The starting design is a 71-residue minibinder that lays two helices against a DUF1493 family protein from Pseudomonas. All the structures and binding effects described here are computed, and none has been measured.

Target sequence: MKLAADLPDNPTLRELVQLLHEEIGLPEHKTVSLKTSINLDLGCNGSDALHLMEVLEEHFGLDLADYDAYRYFQPAGNDPHFKRDAKGRGNKVPLTIGMLYAAINSGQWDTHTLEG

Starting binder sequence: SEEVVAELEKQIGHFLRSKRLFLKLLRKDLAAGGGAGREQARARIARFRRRSVRHLAEIRAAIERVERALQ

Predicted structure:
Amino acid sequence: MKLAADLPDNPTLRELVQLLHEEIGLPEHKTVSLKTSINLDLGCNGSDALHLMEVLEEHFGLDLADYDAYRYFQPAGNDPHFKRDAKGRGNKVPLTIGMLYAAINSGQWDTHTLEG
Amino acid sequence: SEEVVAELEKQIGHFLRSKRLFLKLLRKDLAAGGGAGREQARARIARFRRRSVRHLAEIRAAIERVERALQ
């Protein structure tokens, strides 16, 4: 796994990157940055996404009261009553490593602030 | 097939890492002491209890998929 040269080098970000690698895997042949989205670029969905957010909540003590998983992730075995849009899951908001880092630093998920 | 075994390994991994983190942080809560430490410990136990039910159900479902693949 390769990290972008401009990625901040501090203990919090190192912990976050390590947890992402352990829980969902990071691409070996691609550079990840604060702009890399875990849902859209890395394909984290379903039980992996649920598990990851629980780990982040516990490990960093995050307040996730404002967090809405449906805004970012597709559940596995999606609702059969609706045809997917031709663009498919492109309606999800990107959840970036930078957003996770900012939430960790503030101690809470604030959707408006994180999506900026 | 290999996909069902990989899915089972994944679900077991989720639970094992959840358990490891839970025990590590529970020990920290209790070492901190006082009312705040005990309150945090109680909340963490409640979350782990709920999440453990889900994790074990996911493991059971993954085992059943492996069993069906054997037929």
């Amino acid at each position: 796994m390769k990290l972008a040269a401009d990625l901040p080098d501090n203990p919090t970000l190192r912990e976050l990157v390590q947890l992402l690698h352990e829980e969902i895997g990071l691409p070996e042949h691609k550079t990840v940055s604060l702009k890399t989205s875990i849902n859209l670029d890395l394909g984290c969905n379903g039980s992996d996404a649920l598990h990851l957010m629980e780990v982040l909540e516990e490990h960093f003590g995050l307040d996730l009261a404002d967090y809405d998983a449906y805004r970012y992730f597709q559940p596995a075995g999606n609702d059969p009553h609706f045809k997917r849009d031709a663009k498919g899951r492109g309606n999800k908001v990107p959840l970036t490593i930078g957003m996770l880092y900012a939430a960790i630093n503030s101690g809470q998920w604030d959707t408006h602030t994180l999506e900026g | 097939s290999e996909e069902v075994v990989a899915e089972l390994e994944k679900q077991i991994g989720h639970f094992l890492r959840s358990k490891r983190l839970f025990l590590k942080l529970l020990r920290k809560d209790l070492a901190a002491g006082g009312g705040a430490g005990r309150e945090q410990a109680r909340a963490r136990i409640a979350r782990f209890r709920r999440r453990s039910v889900r994790h074990l159900a996911e493991i059971r479902a993954a085992i059943e998929r492996v069993e069906r693949a054997l037929q």

The binder sits on a helical patch rich in acidic side chains. On its first helix, K10 forms a salt bridge with target D48, Q11 hydrogen-bonds to target S47, H14 lies against target S47, D48 and H51, and R17 pairs with target E23. Farther along, L21 and L25 rest near target E58.

The second helix presents a row of arginines. R44 and R47 form salt bridges with target E58, R51 reaches target E54, E57 and E58, and R54 pairs with target E54 while leaning on target L50.

Each variant is built on the best design so far, called the parent sequence, and compared with it. Mutations always refer to the binder. Both chains have an E58, so watch which one is meant.

## L21V + R47N + E58M

L21 packs against target V55, E58 and H59, R47 forms a salt bridge with target E58, and the binder's own E58 only grazes target S47. The predicted affinity of the L21V + R47N + E58M variant falls sharply.

No reliable pose emerges, so there are no new contacts to inspect. A shorter side chain at 21 and a lost charge at 47 could both loosen the hold around target E58, but the three mutations cannot be judged separately. The parent sequence stays.

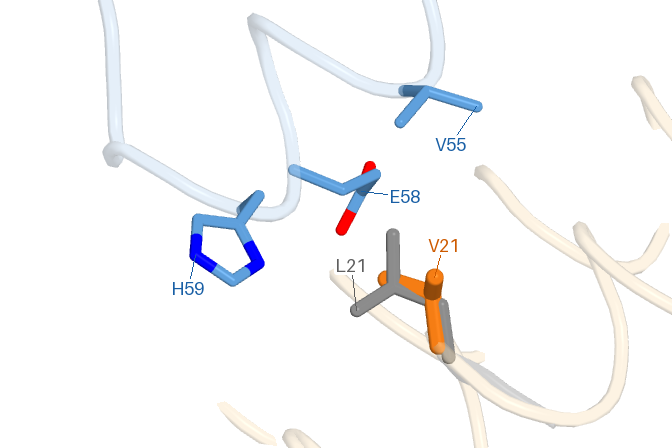
L21V, with the variant laid onto the earlier pose near target V55, E58 and H59; in all close-ups the old side chain is gray, the new one orange and the target's residues blue. Here and below, any dashes link polar atoms that lie close in one sampled model; the description keeps to bonds found in a majority of the models.

## H14R

H14, on the first helix, touches target S47, D48 and H51 and hydrogen-bonds to D48. With H14R, predicted binding improves.

The arginine forms salt bridges with both target E23 and D48, hydrogen-bonds to the backbone of E23 and keeps the packing on H51. Elsewhere, binder H55 and E58 gain hydrogen bonds to target H51, while Q11 loses its hydrogen bond and K10 and R17 lose some packing. Arginine is longer than histidine and reliably positive, which probably suits a spot between two carboxylates. H14R joins the parent sequence.

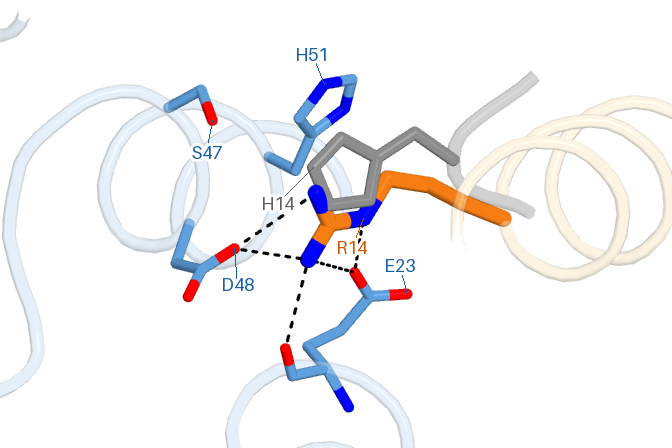
H14R beside target E23, S47, D48 and H51.

## L25I + R44T + R54K

L25 rests on target E58, R44 forms a salt bridge with that same glutamate, and R54 contacts target L50 and E54. Against the target, the L25I + R44T + R54K variant is predicted to perform far worse than the parent sequence.

The complex has no dependable pose. Threonine cannot replace the salt bridge at 44, and both threonine and isoleucine branch close to the backbone, which helices tend to dislike. Lysine keeps the charge at 54 but offers fewer hydrogen bonds. Any of these might contribute, and none is kept.

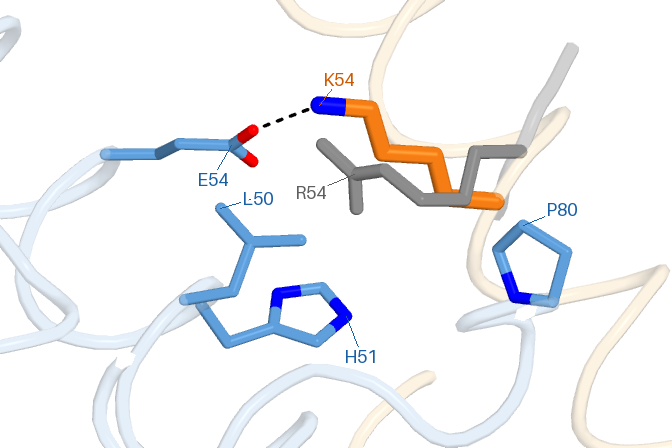
R54K with target L50, H51, E54 and P80.

## E58H

The binder's E58, on the second helix, now hydrogen-bonds to target H51. In the prediction, E58H appears to impair binding severely.

This single mutation leaves the binder without a convincing pose. A neutral ring may be a poorer neighbor for target H51 than a carboxylate, but the known contacts do not explain so large a drop. The glutamate stays.

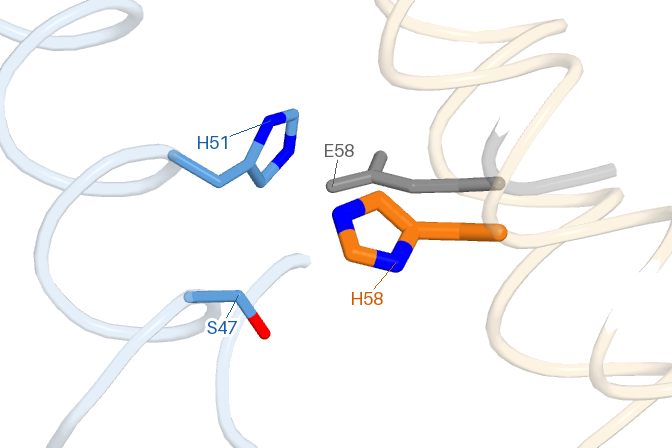
E58H near target S47 and H51.

## L21R

In the current parent sequence, L21 packs against target E58 and H59. If the binder undergoes L21R, its complex with the target is expected to form more readily.

R21 keeps both contacts and also reaches target V55. Arginine's long stem can likely do the packing that leucine did, while its positive tip suits the acidic surroundings, although it makes no salt bridge in this model. L21R is carried forward alongside H14R.

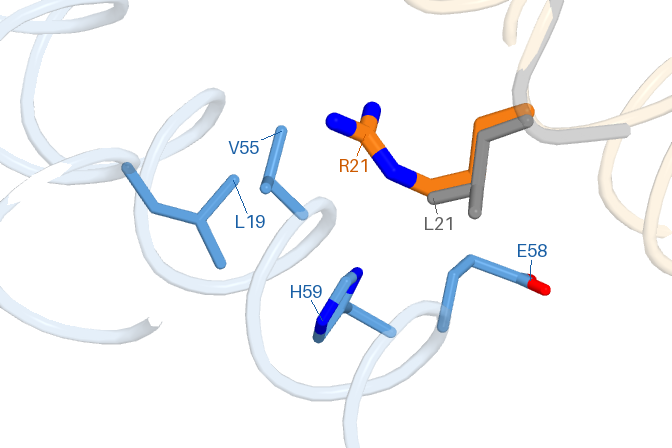
L21R among target L19, V55, E58 and H59.

## R27A

R27 lies on the first helix and has no lasting contact with the target. The R27A variant's predicted affinity is essentially maintained.

The alanine makes no contact either. A positive charge away from the interface seems to add little, even against an acidic site. With no clear gain, the parent sequence is unchanged.

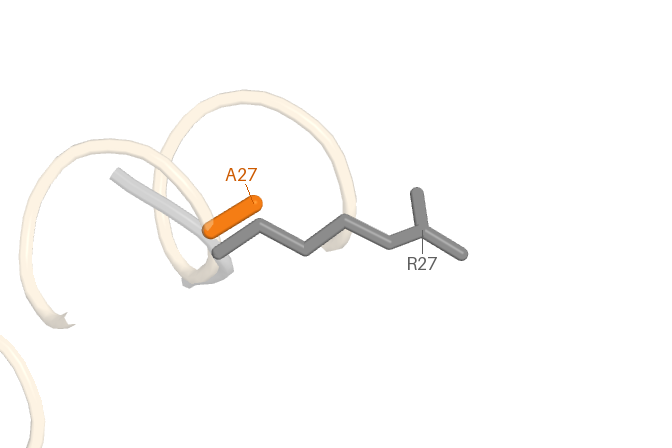
R27A, with no target residue close enough to draw.

## Q11H + R20D + R27A

Q11, R20 and R27 are all on the first helix, and none holds a steady contact in the parent sequence. With Q11H + R20D + R27A, predicted binding is about the same.

The new side chains also stay clear of the target. Binder R21 gains a salt bridge with target E23, while binder H55 and E58 lose their contacts with target H51. These shifts may offset each other or simply matter little. The variant is not adopted.

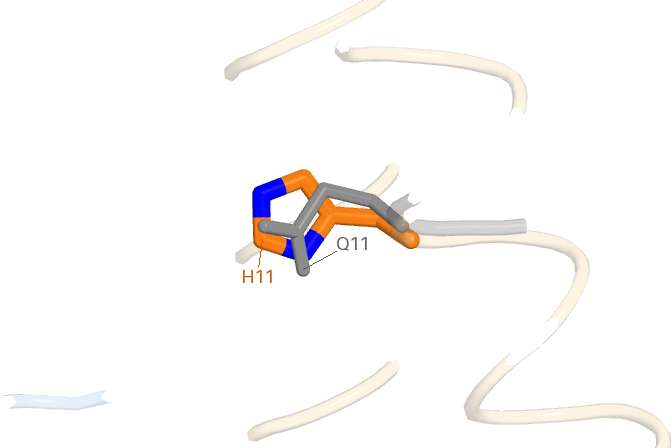
Q11H, with no target residue near enough to show.

## R54F

R54 lies against target L50 and forms a salt bridge with target E54. The R54F variant performs far worse than the parent sequence in the prediction.

Phenylalanine might seem a good partner for a leucine, but it only brushes target S47 and L50, and the salt bridge is gone. Binder H55 and E58 also lose contacts with target H51, and a new bridge from R21 to target E23 does not compensate. Position 54 apparently needs reach and charge more than hydrophobic bulk, so arginine stays.

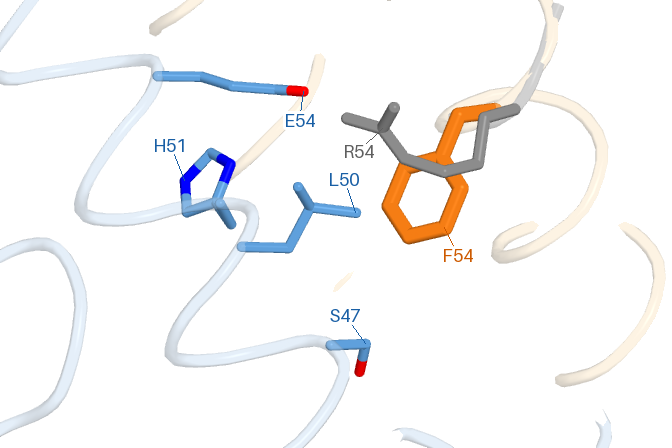
R54F with target S47, L50, H51 and E54.

## V4A + R49E + V53A

V4 on the first helix and R49 and V53 on the second make no steady contact with the target. V4A + R49E + V53A appears to have no real effect on predicted binding.

None of the replacements engages the target. Even a charge reversal is tolerated in this combination, presumably because position 49 is outside the binding face. The parent sequence is retained.

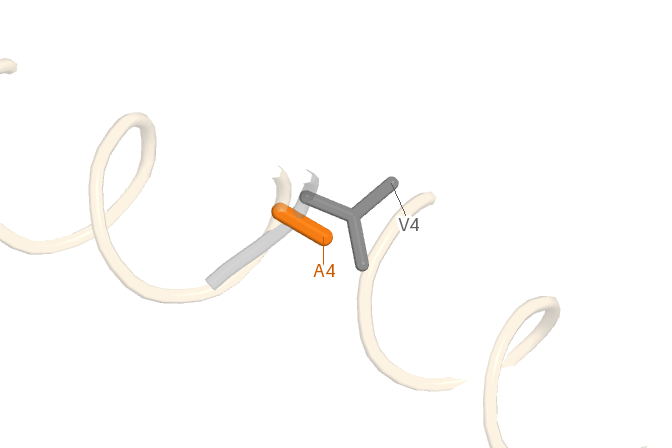
V4A, with no target residue within drawing range.

## R47H

R47, on the second helix, forms a salt bridge with target E58. With R47H, the complex is expected to form much less readily.

The histidine holds no steady contact. Binder R44 also loses its bridge to target E58, and R21 slips off target H59. A shorter, mostly neutral side chain probably cannot hold the glutamate, and the wider losses suggest that R47 helps seat its neighbors. R47H is dropped.

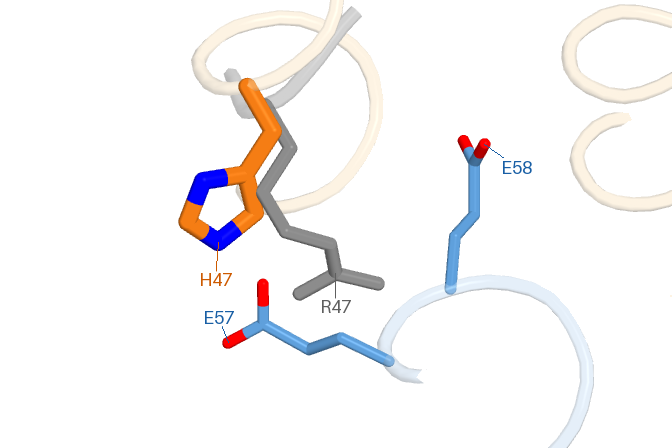
R47H near target E57 and E58.

## K10Y + R44H + R51K

All three original residues form salt bridges: K10 with target D48, R44 with target E58, and R51 with target E54, E57 and E58. The K10Y + R44H + R51K variant's computed affinity decreases steeply.

No trustworthy pose is found. Two positive charges are largely removed, and lysine may not span three glutamates as arginine's broad tip does. The blame cannot be divided among the mutations, and all are discarded.

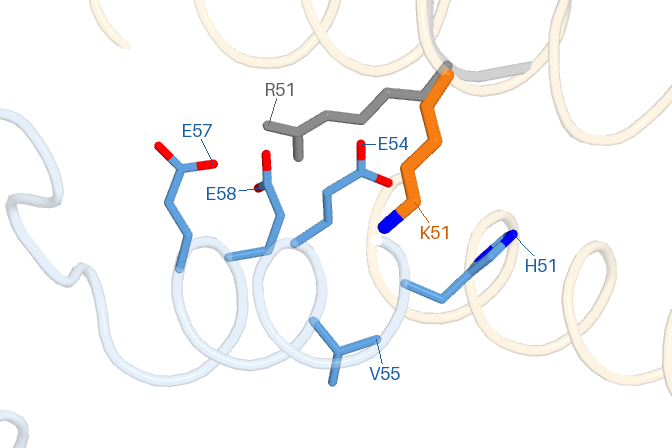
R51K, with the variant laid onto the earlier pose near target H51, E54, V55, E57 and E58.

## R54N

R54 still provides its packing on target L50 and its salt bridge with target E54. With R54N, modelled binding suffers.

Asparagine only skims target L50 and H51, though binder E58 gains some packing on that histidine. The penalty is smaller than with phenylalanine, perhaps because a small polar group is easier to accommodate. Both replacements lose the bridge to target E54, which suggests that it matters. R54 remains.

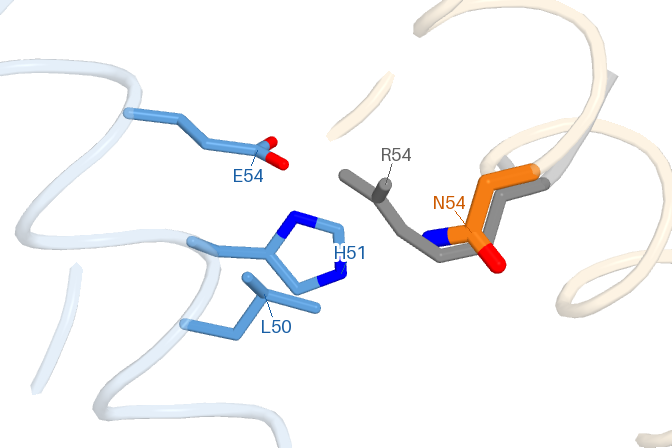
R54N beside target L50, H51 and E54.

## L25I + R47Y + R54Q

L25 and R47 both contact target E58, one through packing and the other through a salt bridge, while R54 engages target L50 and E54. The L25I + R47Y + R54Q variant is predicted to fare far worse than the parent sequence.

The binder has no well-defined placement. It gives up two arginines that each proved sensitive when mutated alone, so lost charge pairing is a likely cause. The effect of L25I remains unknown, and the parent sequence stands.

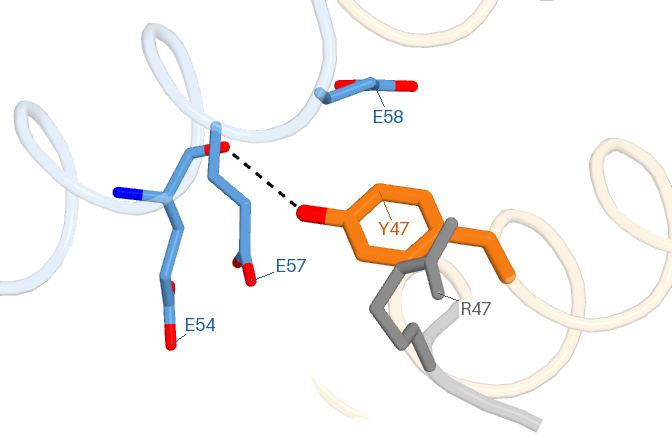
R47Y near target E54, E57 and E58.

## R14W

R14 bridges target E23 and D48, hydrogen-bonds to the backbone of E23 and packs on target H51. R14W appears to weaken predicted binding.

Tryptophan keeps the backbone hydrogen bond and lies against target S47, D48 and H51, while binder R21 picks up a bridge to target E23. The ring fits, but it makes neither of R14's salt bridges. Arginine has now outperformed both histidine and tryptophan here, pointing to charge as its advantage, and it is kept.

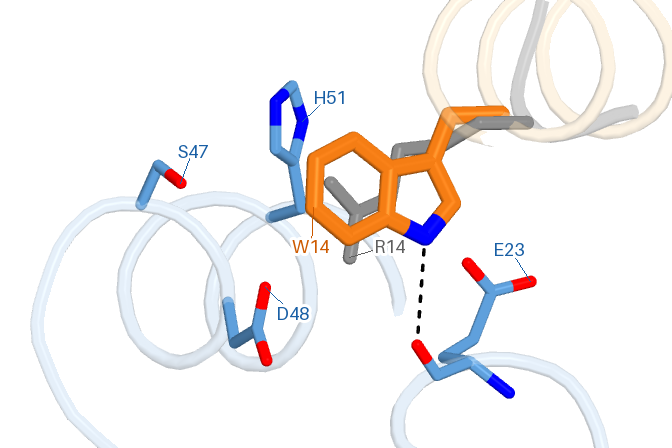
R14W with target E23, S47, D48 and H51.

## Q11H + R20D + E58D

Q11 and R20 have no steady contacts, and the binder's E58 hydrogen-bonds to target H51. If the binder undergoes Q11H + R20D + E58D, the complex is predicted to form more readily.

None of the three new residues holds a steady contact. R21 gains the bridge to target E23 but leaves target V55, and binder H55 lets go of target H51. These contacts do not explain the gain, since the same bridge appeared in variants that did not improve.

Q11H and R20D made no clear difference earlier alongside R27A, which hints at a role for E58D, though it is never tested alone. The hydrogen bond from position 58 is evidently dispensable. All three mutations enter the parent sequence.

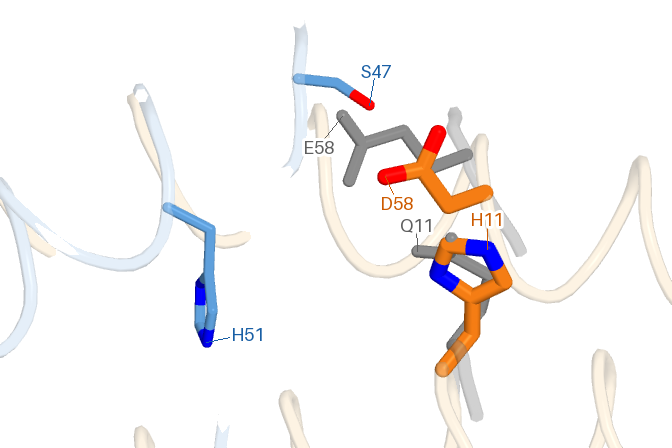
E58D and Q11H, with target S47 and H51.

## R51Y

R51, in the second helix's arginine row, packs on target E54 and forms salt bridges with target E54, E57 and E58. The R51Y variant's predicted affinity drops by a large margin.

Tyrosine packs on target E54 and E58 and hydrogen-bonds to E57 and E58, and binder R47 adds packing on target E58. The site looks well occupied, but a neutral side chain probably cannot replace a positive charge amid three carboxylates. R51 stays.

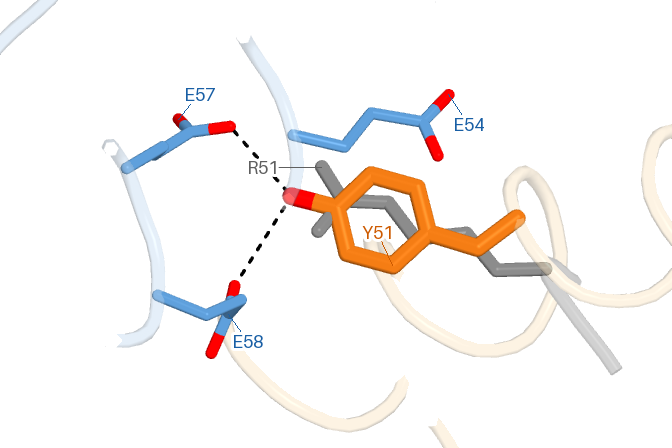
R51Y with target E54, E57 and E58.

## The final design and what the target wants

The best design overall carries Q11H + H14R + R20D + L21R + E58D. It is predicted to bind far better than the starting design, and its interface is modelled with confidence.

Final binder sequence: SEEVVAELEKHIGRFLRSKDRFLKLLRKDLAAGGGAGREQARARIARFRRRSVRHLADIRAAIERVERALQ

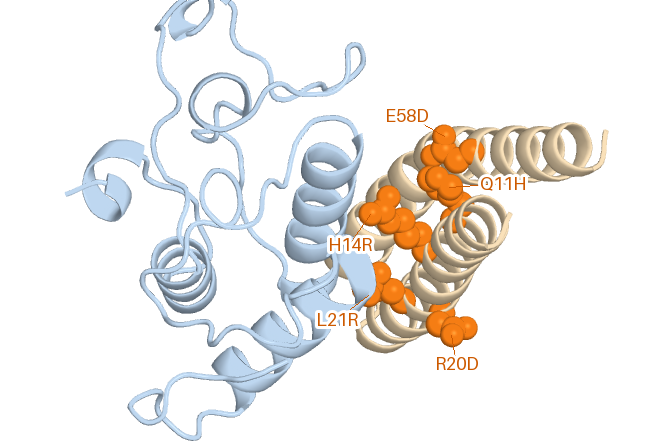
The whole final complex, with the target in pale blue, the binder in pale orange and the side chains that differ from the start as orange spheres.

The predictions favor long, positive side chains aimed at the target's carboxylates. On the first helix, arginine is preferred at 14, where it pairs with target D48, hydrogen-bonds to the backbone of target E23 and packs on target H51. It is also preferred at 21, where it pairs with target E23 and rests on target E58 and H59. K10, R17 and L25 complete that face, though none is tested alone.

On the second helix, the predictions favor keeping R47, R51 and R54, which hold target E54, E57 and E58 between them. R44 also pairs with target E58, but is only ever changed in combinations. At binder position 58, the better designs carry an acidic residue, while histidine is strongly disfavored for reasons the contacts leave unclear.

The main thing to avoid is trading an interface arginine for an aromatic or short polar residue, which lowers predicted binding even when the replacement packs and hydrogen-bonds well. Binder positions away from the interface, such as 4, 27, 49 and 53, tolerate the changes tried. Positive charge appears to help where it can reach the target's acidic patch.